# Side-chain swaps in a minibinder against a DUF2716 protein

The starting design is a 94-residue minibinder that lays its first helix across a DUF2716 domain-containing protein from Actinomycetes. Every structure and outcome here is a computed prediction, and nothing about binding has been measured.

Target sequence: MDMAGGVEKLEGPEYEQVWDRFEQRFEFRPGMECPTWPAIKEPADSITWSLDALDDDPGYVKLDAMIDLLNGALWACTPPERTLLILDWHHDCYRIRPHAITAEHAPRWPASMMPDGDYNIHLAEDFRYGTFGHPWEHTICVMGAPLLQRVTEDLDSILLQRVREGGGPSDRRNIRTER

Starting binder: MKQLVLKVEVYDVQLANRVSHAIRKHFKHPLGDDPIRVRLSKYVEGGDRRYYVMEVTVNDLEETDKLEELAEELKEEFGEDSENVKIWLEEVEV

Predicted complex (target, then binder):
């Protein structure tokens, strides 16, 4: 149930129920060690990009563009009355109504999309589309055809390197490799 | 025993994304052993402003000097915007 500001903090049993649904649906197995990556069973309808391109980003131009793109695409994919879940592992989590947040009097998004230090997840209430940020692999997985259709071309331009598609190795070879 | 914690308050989400990214870049990200934890929190304050709290700790007490170095780097990059970014070190009992 959404509050007037379009942001509701998940608390108590609801917090636990949402995490239980996520863990069951995506078979979430967190771990810092490489063999456990990517920590979820990535859907067939997904592409995962490396975030390494953001490491050389004077003025934060790429970072800002990516965040605006993803927030805008999530907004566009979500009907005005529908909600997203923002899941920050081991921290406060939220249910938001994107169209209330970006309306004339709505506050800004309640959390960063970046997986800086913890898994960060933005997900439609029905889990049909969203993003999964992996802090140790330094990747972002974009899931669901509606979202992918809106962002794939621009993310290729911003982030350059796909690391997986549908949970399997990516065949795209336009990746710049540094030693 | 005491442990050093770097704390950052940020009053703009764009700055929060940038500060968080700068923190990540400062620490190496070796496979399987990340020495840094970042906690990003948000709550409504004063009606029209939100702020983000970041807490940075190191997993290994031998690396506490890295937090002091990070604090200085963040102050150099973001410290002139004192109305939107506050950066400090805090000792806590462990």
């Amino acid at each position: 149930m959404d509050m007037a500001g379009g942001v509701e903090k998940l608390e108590g049993p609801e917090y636990e129920q949402v995490w239980d649904r996520f863990e069951q649906r995506f078979e979430f197995r967190p771990g810092m060690e490489c063999p456990t990556w990517p920590a979820i069973k990535e859907p067939a309808d997904s592409i995962t990009w490396s975030l390494d391109a953001l490491d050389d980003d004077p003025g934060y131009v790429k970072l800002d563009a990516m965040i605006d793109l993803l927030n805008g695409a999530l907004w566009a994919c979500t009907p005005p009355e529908r909600t997203l879940l923002i899941l920050d592992w081991h921290h406060d989590c939220y249910r938001i109504r994107p169209h209330a947040i970006t309306a004339e009097h709505a506050p800004r998004w309640p959390a960063s999309m970046m997986p800086d230090g913890d898994y960060n997840i933005h997900l439609a209430e029905d889990f049909r589309y969203g993003t999964f940020g992996h802090p140790w692999e330094h990747t972002i997985c974009v899931m669901g055809a509606p979202l992918l259709q809106r962002v794939t071309e621009d993310l290729d331009s911003i982030l350059l390197q796909r690391v997986r598609e549908g949970g399997g190795p990516s065949d795209r070879r336009n990746i710049r490799t540094e030693r | 025993m005491k442990q050093l914690v770097l704390k950052v308050e940020v009053y703009d989400v764009q700055l929060a994304n940038r500060v968080s990214h700068a923190i990540r870049k400062h620490f190496k990200h070796p496979l399987g052993d990340d020495p840094i934890r970042v906690r990003l929190s948000k709550y409504v304050e004063g009606g029209d402003r939100r702020y983000y709290v970041m807490e940075v700790t190191v997993n290994d007490l031998e690396e506490t000097d890295k937090l002091e170095e990070l604090a200085e780097e963040l102050k150099e990059e973001f410290g002139e915007d004192s109305e939107n970014v506050k950066i400090w070190l805090e000792e806590v009992e462990v």

Target residues are always marked as such; all others are the binder's. Along helix 1, Gln14 and Arg18 meet target Asp64, Asn17 rests on target Ile67, and His21 nestles among target Leu54, Tyr60 and Leu63. Ser20 and Arg24 lie against target Asp116, and Lys25 against target Asp55.

From helix 2, Glu77 and Phe78 also reach target Tyr60. On one flank, loop residues His29 and Leu31 touch target Trp136 and Trp37, respectively. On the other, Asp12 and Tyr52 meet the target loop running from Arg108 to Ala111. Each variant is compared with the baseline, the best design so far.

## Asp33Asn and Arg39Gln

Both swaps trade a charge for an amide. Loop residue Asp33 has no lasting contact, and Arg39 on strand 2 grazes target His91. The variant ranks about level and is not kept. Contacts are unchanged, suggesting that neither charge matters much in this setting.

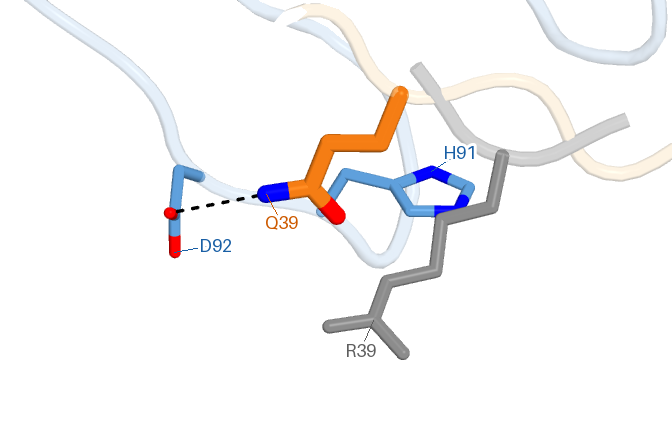
Arg39Gln near target His91 and Asp92, with the old side chain gray, the new one orange and target residues blue. Dashes in these pictures mark polar contacts in a single prediction; the discussion ignores those that don't recur across predictions.

## Arg18Gly, Lys42Leu and Tyr52Asp

Arg18 lies on target Tyr60 and forms a salt bridge with target Asp64, while Lys42 on strand 2 skims target Pro110. Tyr52 on strand 3 hydrogen-bonds to the target's Trp109 backbone and covers its Pro110 and Ala111.

This combination ranks lower. The binder sits differently, with Asp52 pairing with target Arg108 and Leu42 brushing it. Gly18 loses the salt bridge and may loosen the helix, though no single swap can be blamed.

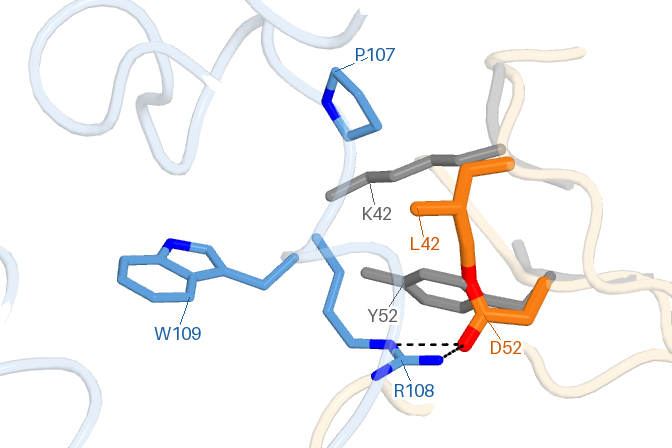
Lys42Leu and Tyr52Asp near target Pro107, Arg108 and Trp109, with the old binder superimposed on the new pose.

## Asp33Tyr and Tyr52Val

The unengaged Asp33 gains a ring, while Tyr52 gives up the ring lying on target Pro110 and Ala111. The result ranks lower. Tyr33 finds target Met32, but Val52 only grazes target Pro107, the binder moves, and Ser20 stops leaning on target Asp116. Valine probably replaces neither tyrosine's reach nor its hydrogen bond.

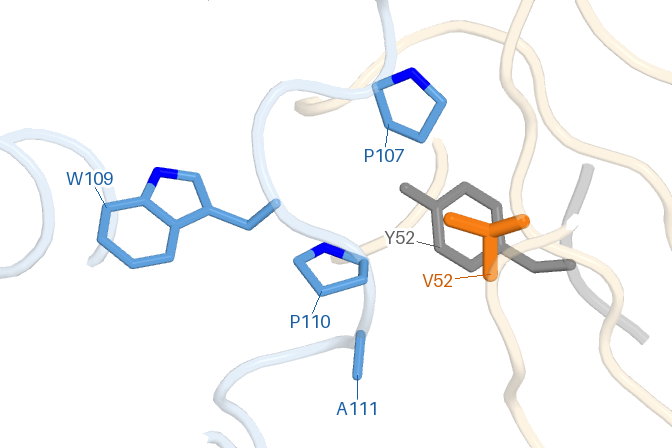
Tyr52Val beside target Pro107, Trp109, Pro110 and Ala111.

## Ser20Pro, Leu31Tyr and Glu77Lys

Ser20 hydrogen-bonds to target Asp116 and Glu77 to target Tyr60, while Leu31 rests on target Trp37. Together the swaps rank lower. Tyr31 adds contact with target Trp136, but both hydrogen bonds go, and as the binder shifts, Gln14 loses its packing against target Asp64. Proline in mid-helix is a plausible further cost.

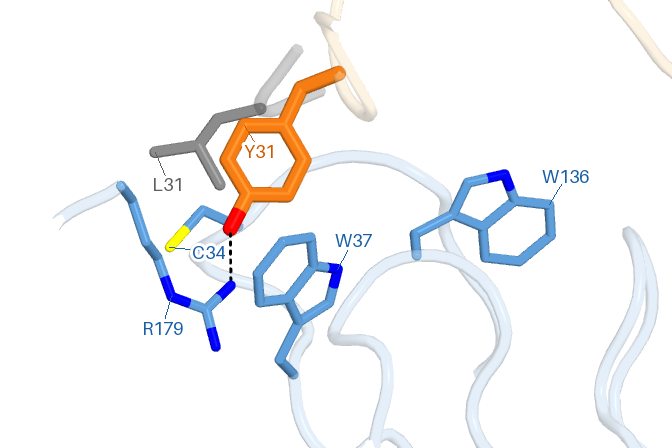
Leu31Tyr near target Cys34, Trp37 and Trp136.

## Asp34His and Val38Leu

Loop residue Asp34 has no regular partner, and Val38 on strand 2 just reaches target Asp116, Gly117 and Asp118. The variant ranks higher and becomes the baseline. Leu38 settles against target Asp116 and Gly117, while His34 brushes target Met32. The longer leucine may close a gap, although removing an acid near an acidic surface could also help.

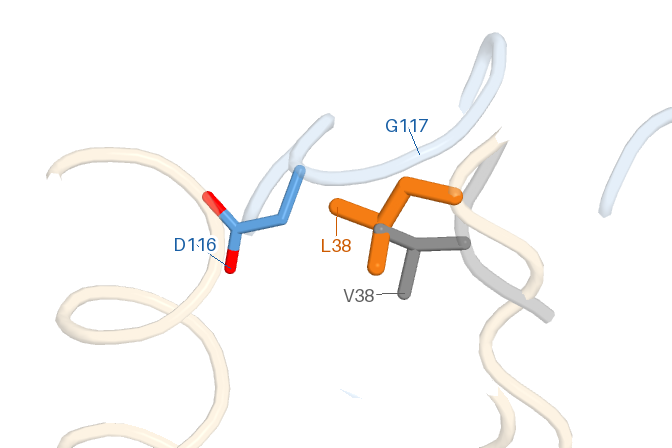
Val38Leu beside target Asp116 and Gly117.

## Arg24Ser and Lys28Arg

Arg24 lies against target Asp116 and hydrogen-bonds to the target's His138 and Pro135 backbone; Lys28, in the following loop, is unengaged. The ranking hardly moves, so the baseline stands. Ser24 retains only target Asp116, while Arg28 takes over target His138 and forms a salt bridge with target Asp55. A gain at one position may offset a loss at the other.

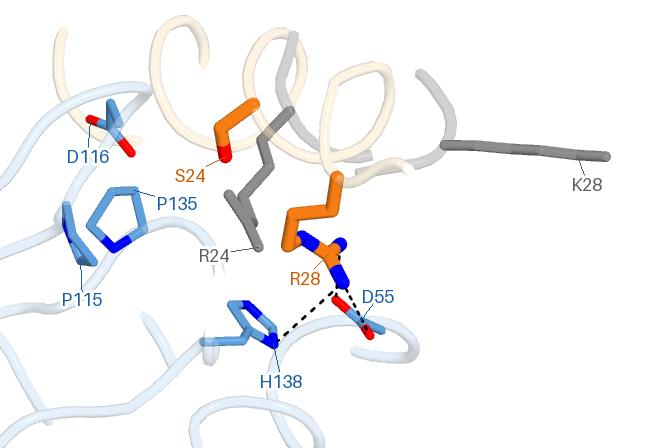
Arg24Ser and Lys28Arg among target Asp55, Asp116, Pro135 and His138.

## Leu31Ile and Phe78Tyr

Leu31 sits against target Trp37, and Phe78 against target Tyr60. This pair ranks below the baseline. Ile31 trades its partner for glancing contacts with target Cys34 and Trp136, and neither Tyr78 nor Glu77 fits closely against target Tyr60. These aromatic patches may be sensitive to small changes in shape.

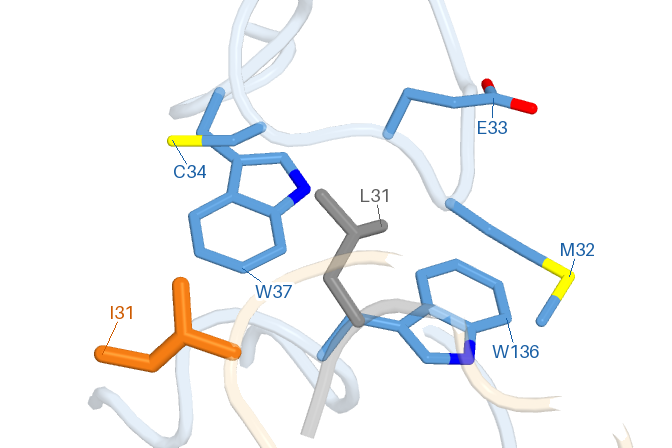
Leu31Ile near target Cys34, Trp37 and Trp136.

## Ser20Ala and Arg39His

Ser20 offers its hydroxyl to target Asp116, and Arg39 now rests on target His91. The variant roughly ties and is set aside. Ala20 keeps its contact without the hydrogen bond, His39 only skims target His91, and Val44 picks up target Pro110. The serine hydroxyl looks dispensable here.

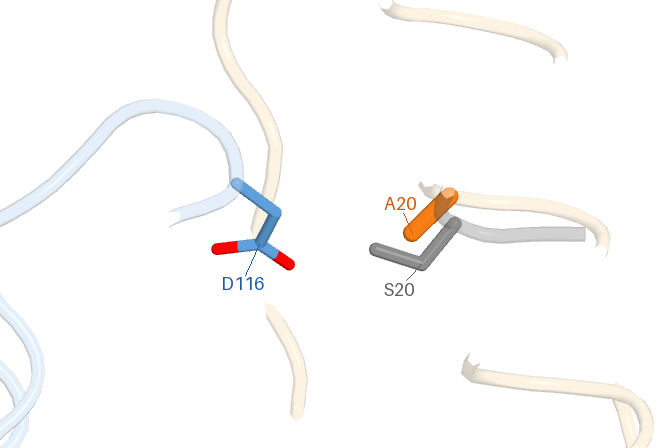
Ser20Ala beside target Asp116.

## Ala16Glu and Leu38Met

Ala16 on helix 1 makes no persistent contact, while Leu38 lies on target Asp116 and Gly117. With both replaced, the design ranks lower. Glu16 just reaches target Ser112, and Met38 loses touch with the target. Either the lost packing or a charge without a good partner could be responsible.

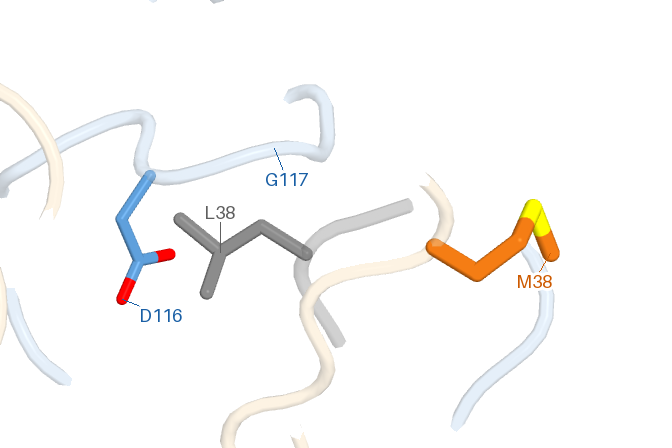
Leu38Met near target Asp116 and Gly117.

## Leu38Met and Arg39His

The same replacement of Leu38, over target Asp116 and Gly117, now accompanies a swap of Arg39, which rests on target His91. This variant ranks about even and is not adopted. Met38 holds target Asp116, His39 hydrogen-bonds to target His91, and the His21 backbone bonds to target Asp116. Methionine can evidently be accommodated, which casts some suspicion on Glu16 in the previous variant.

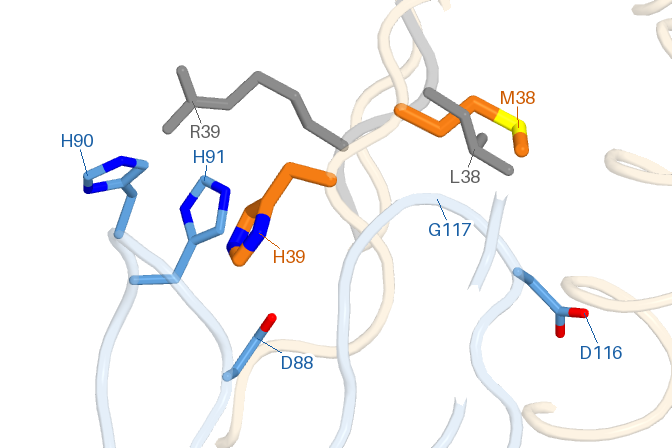
Leu38Met and Arg39His near target His91, Asp116 and Gly117.

## Val13Glu, Lys42Phe and Arg50Pro

Val13, at the start of helix 1, touches target Pro107. Lys42 bonds through its backbone to target Tyr94, and loop residue Arg50 has no stable partner. The variant ranks higher, and all three swaps enter the baseline.

Glu13 keeps valine's contact and adds a hydrogen bond to the target's Trp109 backbone. Phe42 lightly meets target Tyr94 and Pro110, while Tyr52 comes off that proline. Pro50 stays clear of the target but might stiffen its own loop, so the credit cannot be assigned.

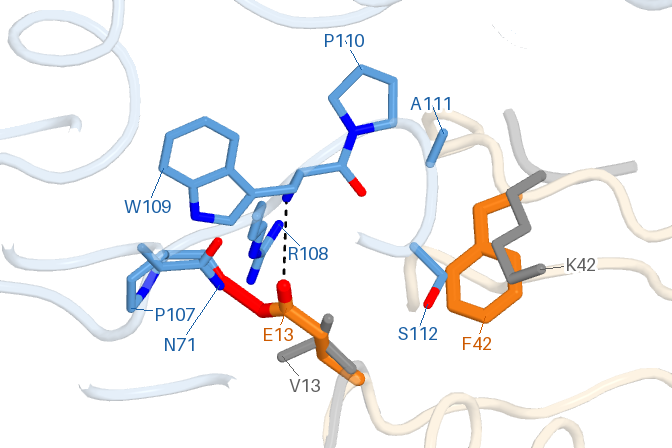
Lys42Phe and Val13Glu around target Pro107, Trp109 and Pro110.

## Ala16Glu and Tyr52Thr

Ala16 is still unengaged, and Tyr52 now only grazes target Arg108 and Trp109. The pair ranks lower. Glu16 forms a salt bridge with target Arg108 and bonds to the target's Ser112 backbone, while Thr52 also bonds to that arginine. The binder shifts, gaining other contacts but lifting Leu38 off target Asp116. Making room for glutamate may cost more than the new bonds return.

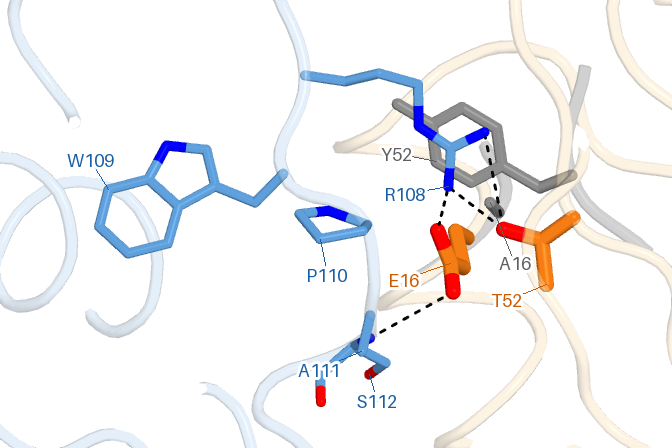
Ala16Glu and Tyr52Thr near target Arg108, Trp109 and Ser112.

## Glu13Leu and Ser20Lys

Glu13 touches target Pro107 and bonds to the target's Trp109 backbone; Ser20 bonds to target Asp116. There is no real change in rank, and the baseline stays. Leu13 leans on target Trp109, while Lys20 runs along target Asp116 to bond with the target's Met114 backbone. Both positions seem to accept alternative chemistry.

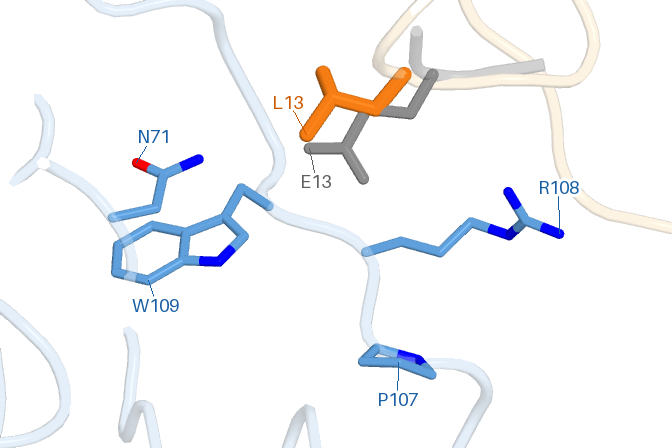
Glu13Leu near target Pro107, Arg108 and Trp109.

## Arg24Lys, Arg39Pro and Pro50Leu

Arg24 spans target Asp116, Pro135 and His138, Arg39 rests on target His91, and Pro50 is free of the target. The variant ranks alongside the baseline without replacing it. Lys24 misses target His138, Pro39 disengages, and Leu50 finds target Pro107. As the binder resettles, Glu13 and Leu38 lose interactions while Lys28, Ile36 and Arg37 gain some, perhaps an even exchange.

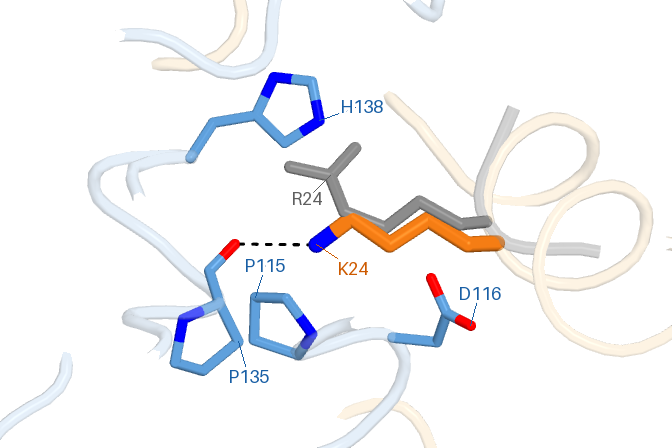
Arg24Lys among target Asp116, Pro135 and His138.

## Glu13Asp and Arg24Lys

Both swaps keep the charge and shorten the reach: Glu13 extends to target Pro107 and Trp109, and Arg24 to target Asp116, Pro135 and His138. The design ranks lower. Asp13 lies against target Arg108 without glutamate's hydrogen bond, Lys24 makes only glancing contacts, and Gln14 loses its bond to target Asp64. Since Lys24 is tolerated in other company, the cost may come from aspartate or from weakening both sites together.

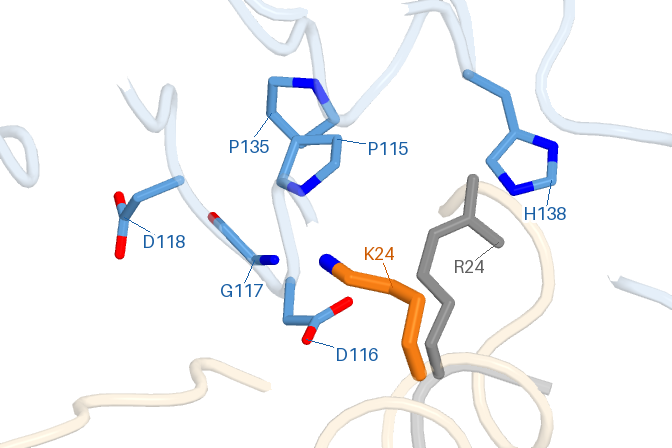
Arg24Lys near target Pro115, Asp116, Gly117 and Pro135.

## His29Arg and Phe42Lys

His29 rests on target Trp136, and Phe42 lightly touches target Tyr94 and Pro110. The rank is essentially unchanged, and neither swap is kept. Arg29 skims the same tryptophan, while Lys42 brushes target Tyr94, Pro110, Ser112 and Asp116. That lysine can return suggests Phe42 alone does not explain the earlier gain.

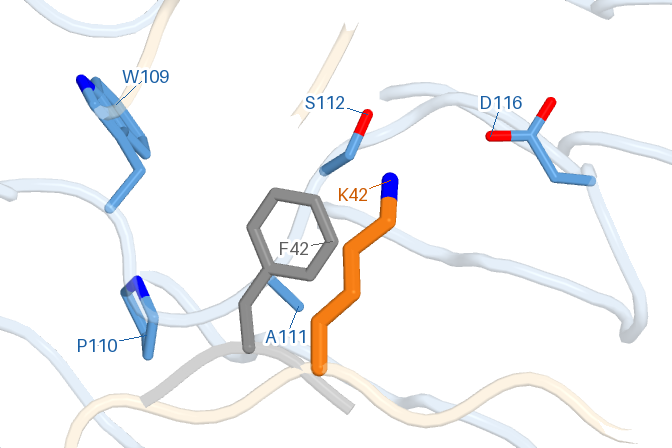
Phe42Lys near target Pro110, Ser112 and Asp116.

## Lys28Arg and Tyr52Thr

Lys28 has no lasting partner, and Tyr52 grazes target Arg108 and Trp109. This pairing ranks higher and becomes the baseline. Arg28 forms salt bridges with target Asp52 and Asp55 and hydrogen-bonds to target His138, while Thr52 bonds to target Arg108. Arg24 leaves target Pro135 and His138 and bonds to the target's Asp116 backbone.

Arginine's broad, charged tip suits this acidic patch. Each swap has appeared before without a gain, so keeping Arg24 and Ala16 probably matters.

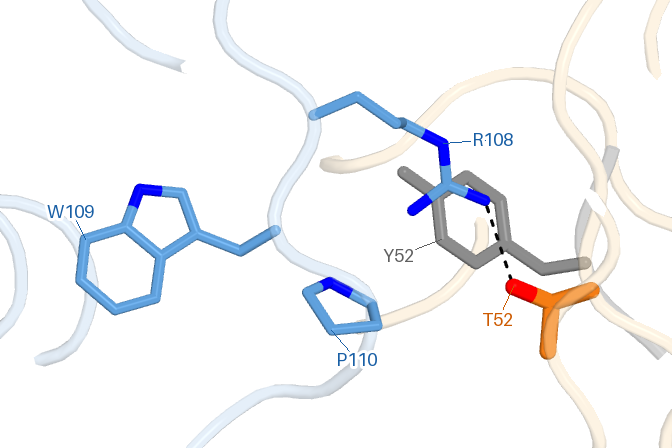
Tyr52Thr beside target Arg108, Trp109 and Pro110.

## Asp33Pro, Arg39His and Ile87Val

Neither Asp33 nor Ile87, on strand 4, engages the target. Arg39 lies on target His91 and now also forms a salt bridge with target Asp92. The variant ranks far lower.

Pro33 meets target Met32, but His39 disengages, Glu13 loses packing against target Trp109, and Ser20 and His21 lose their bonds to target Asp116. Histidine is tolerated in earlier variants, so the salt bridge may have become important. Alternatively, the proline or valine may disturb the fold; the contacts cannot settle it.

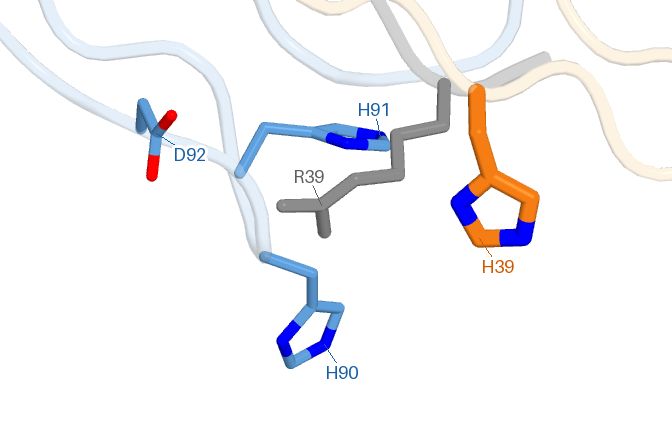
Arg39His near target His90, His91 and Asp92.

## What this target wants from a binder

The best design carries Val13Glu, Lys28Arg, Asp34His, Val38Leu, Lys42Phe, Arg50Pro and Tyr52Thr. It ranks far higher than the start, and its interface is predicted with confidence.

Final binder: MKQLVLKVEVYDEQLANRVSHAIRKHFRHPLGDHPIRLRLSFYVEGGDRPYTVMEVTVNDLEETDKLEELAEELKEEFGEDSENVKIWLEEVEV

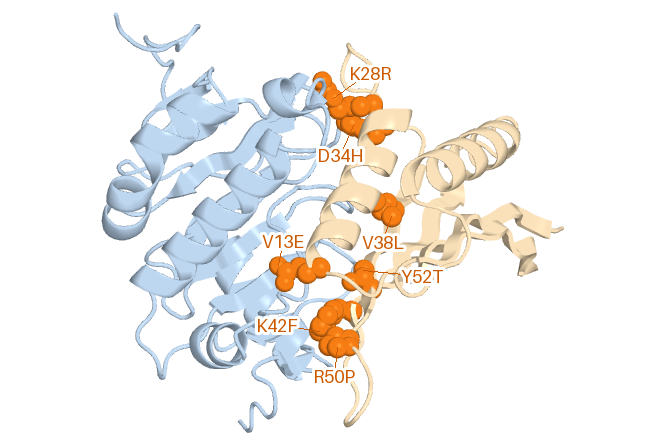
The final complex, with the target pale blue, the binder pale orange and side chains that differ from the start as orange spheres.

The predictions favor keeping helix 1 at the center, with Arg18 and His21 joining Glu77 and Phe78 around target Tyr60, and Gln14 and Arg18 engaging target Asp64. They favor long basic side chains facing the other target acids: Arg24 at its Asp116, Arg28 at its Asp52 and Asp55, and possibly Arg39 at its Asp92.

At the edges, the preferred design places Leu38 against target Asp116, His34 against target Pro135 and Trp136, and Phe42 against target Tyr94 and Pro110. Position 13 takes glutamate or leucine, both able to reach target Trp109, and Thr52 offers a hydroxyl to target Arg108. Position 20 accepts serine, alanine or lysine.

The predictions disfavor variants with glycine or proline inside helix 1, glutamate at 16, aspartate at 13, or changes to Leu31 and the residues around target Tyr60. Because every variant combines swaps, these preferences are inferences that depend on the surrounding sequence.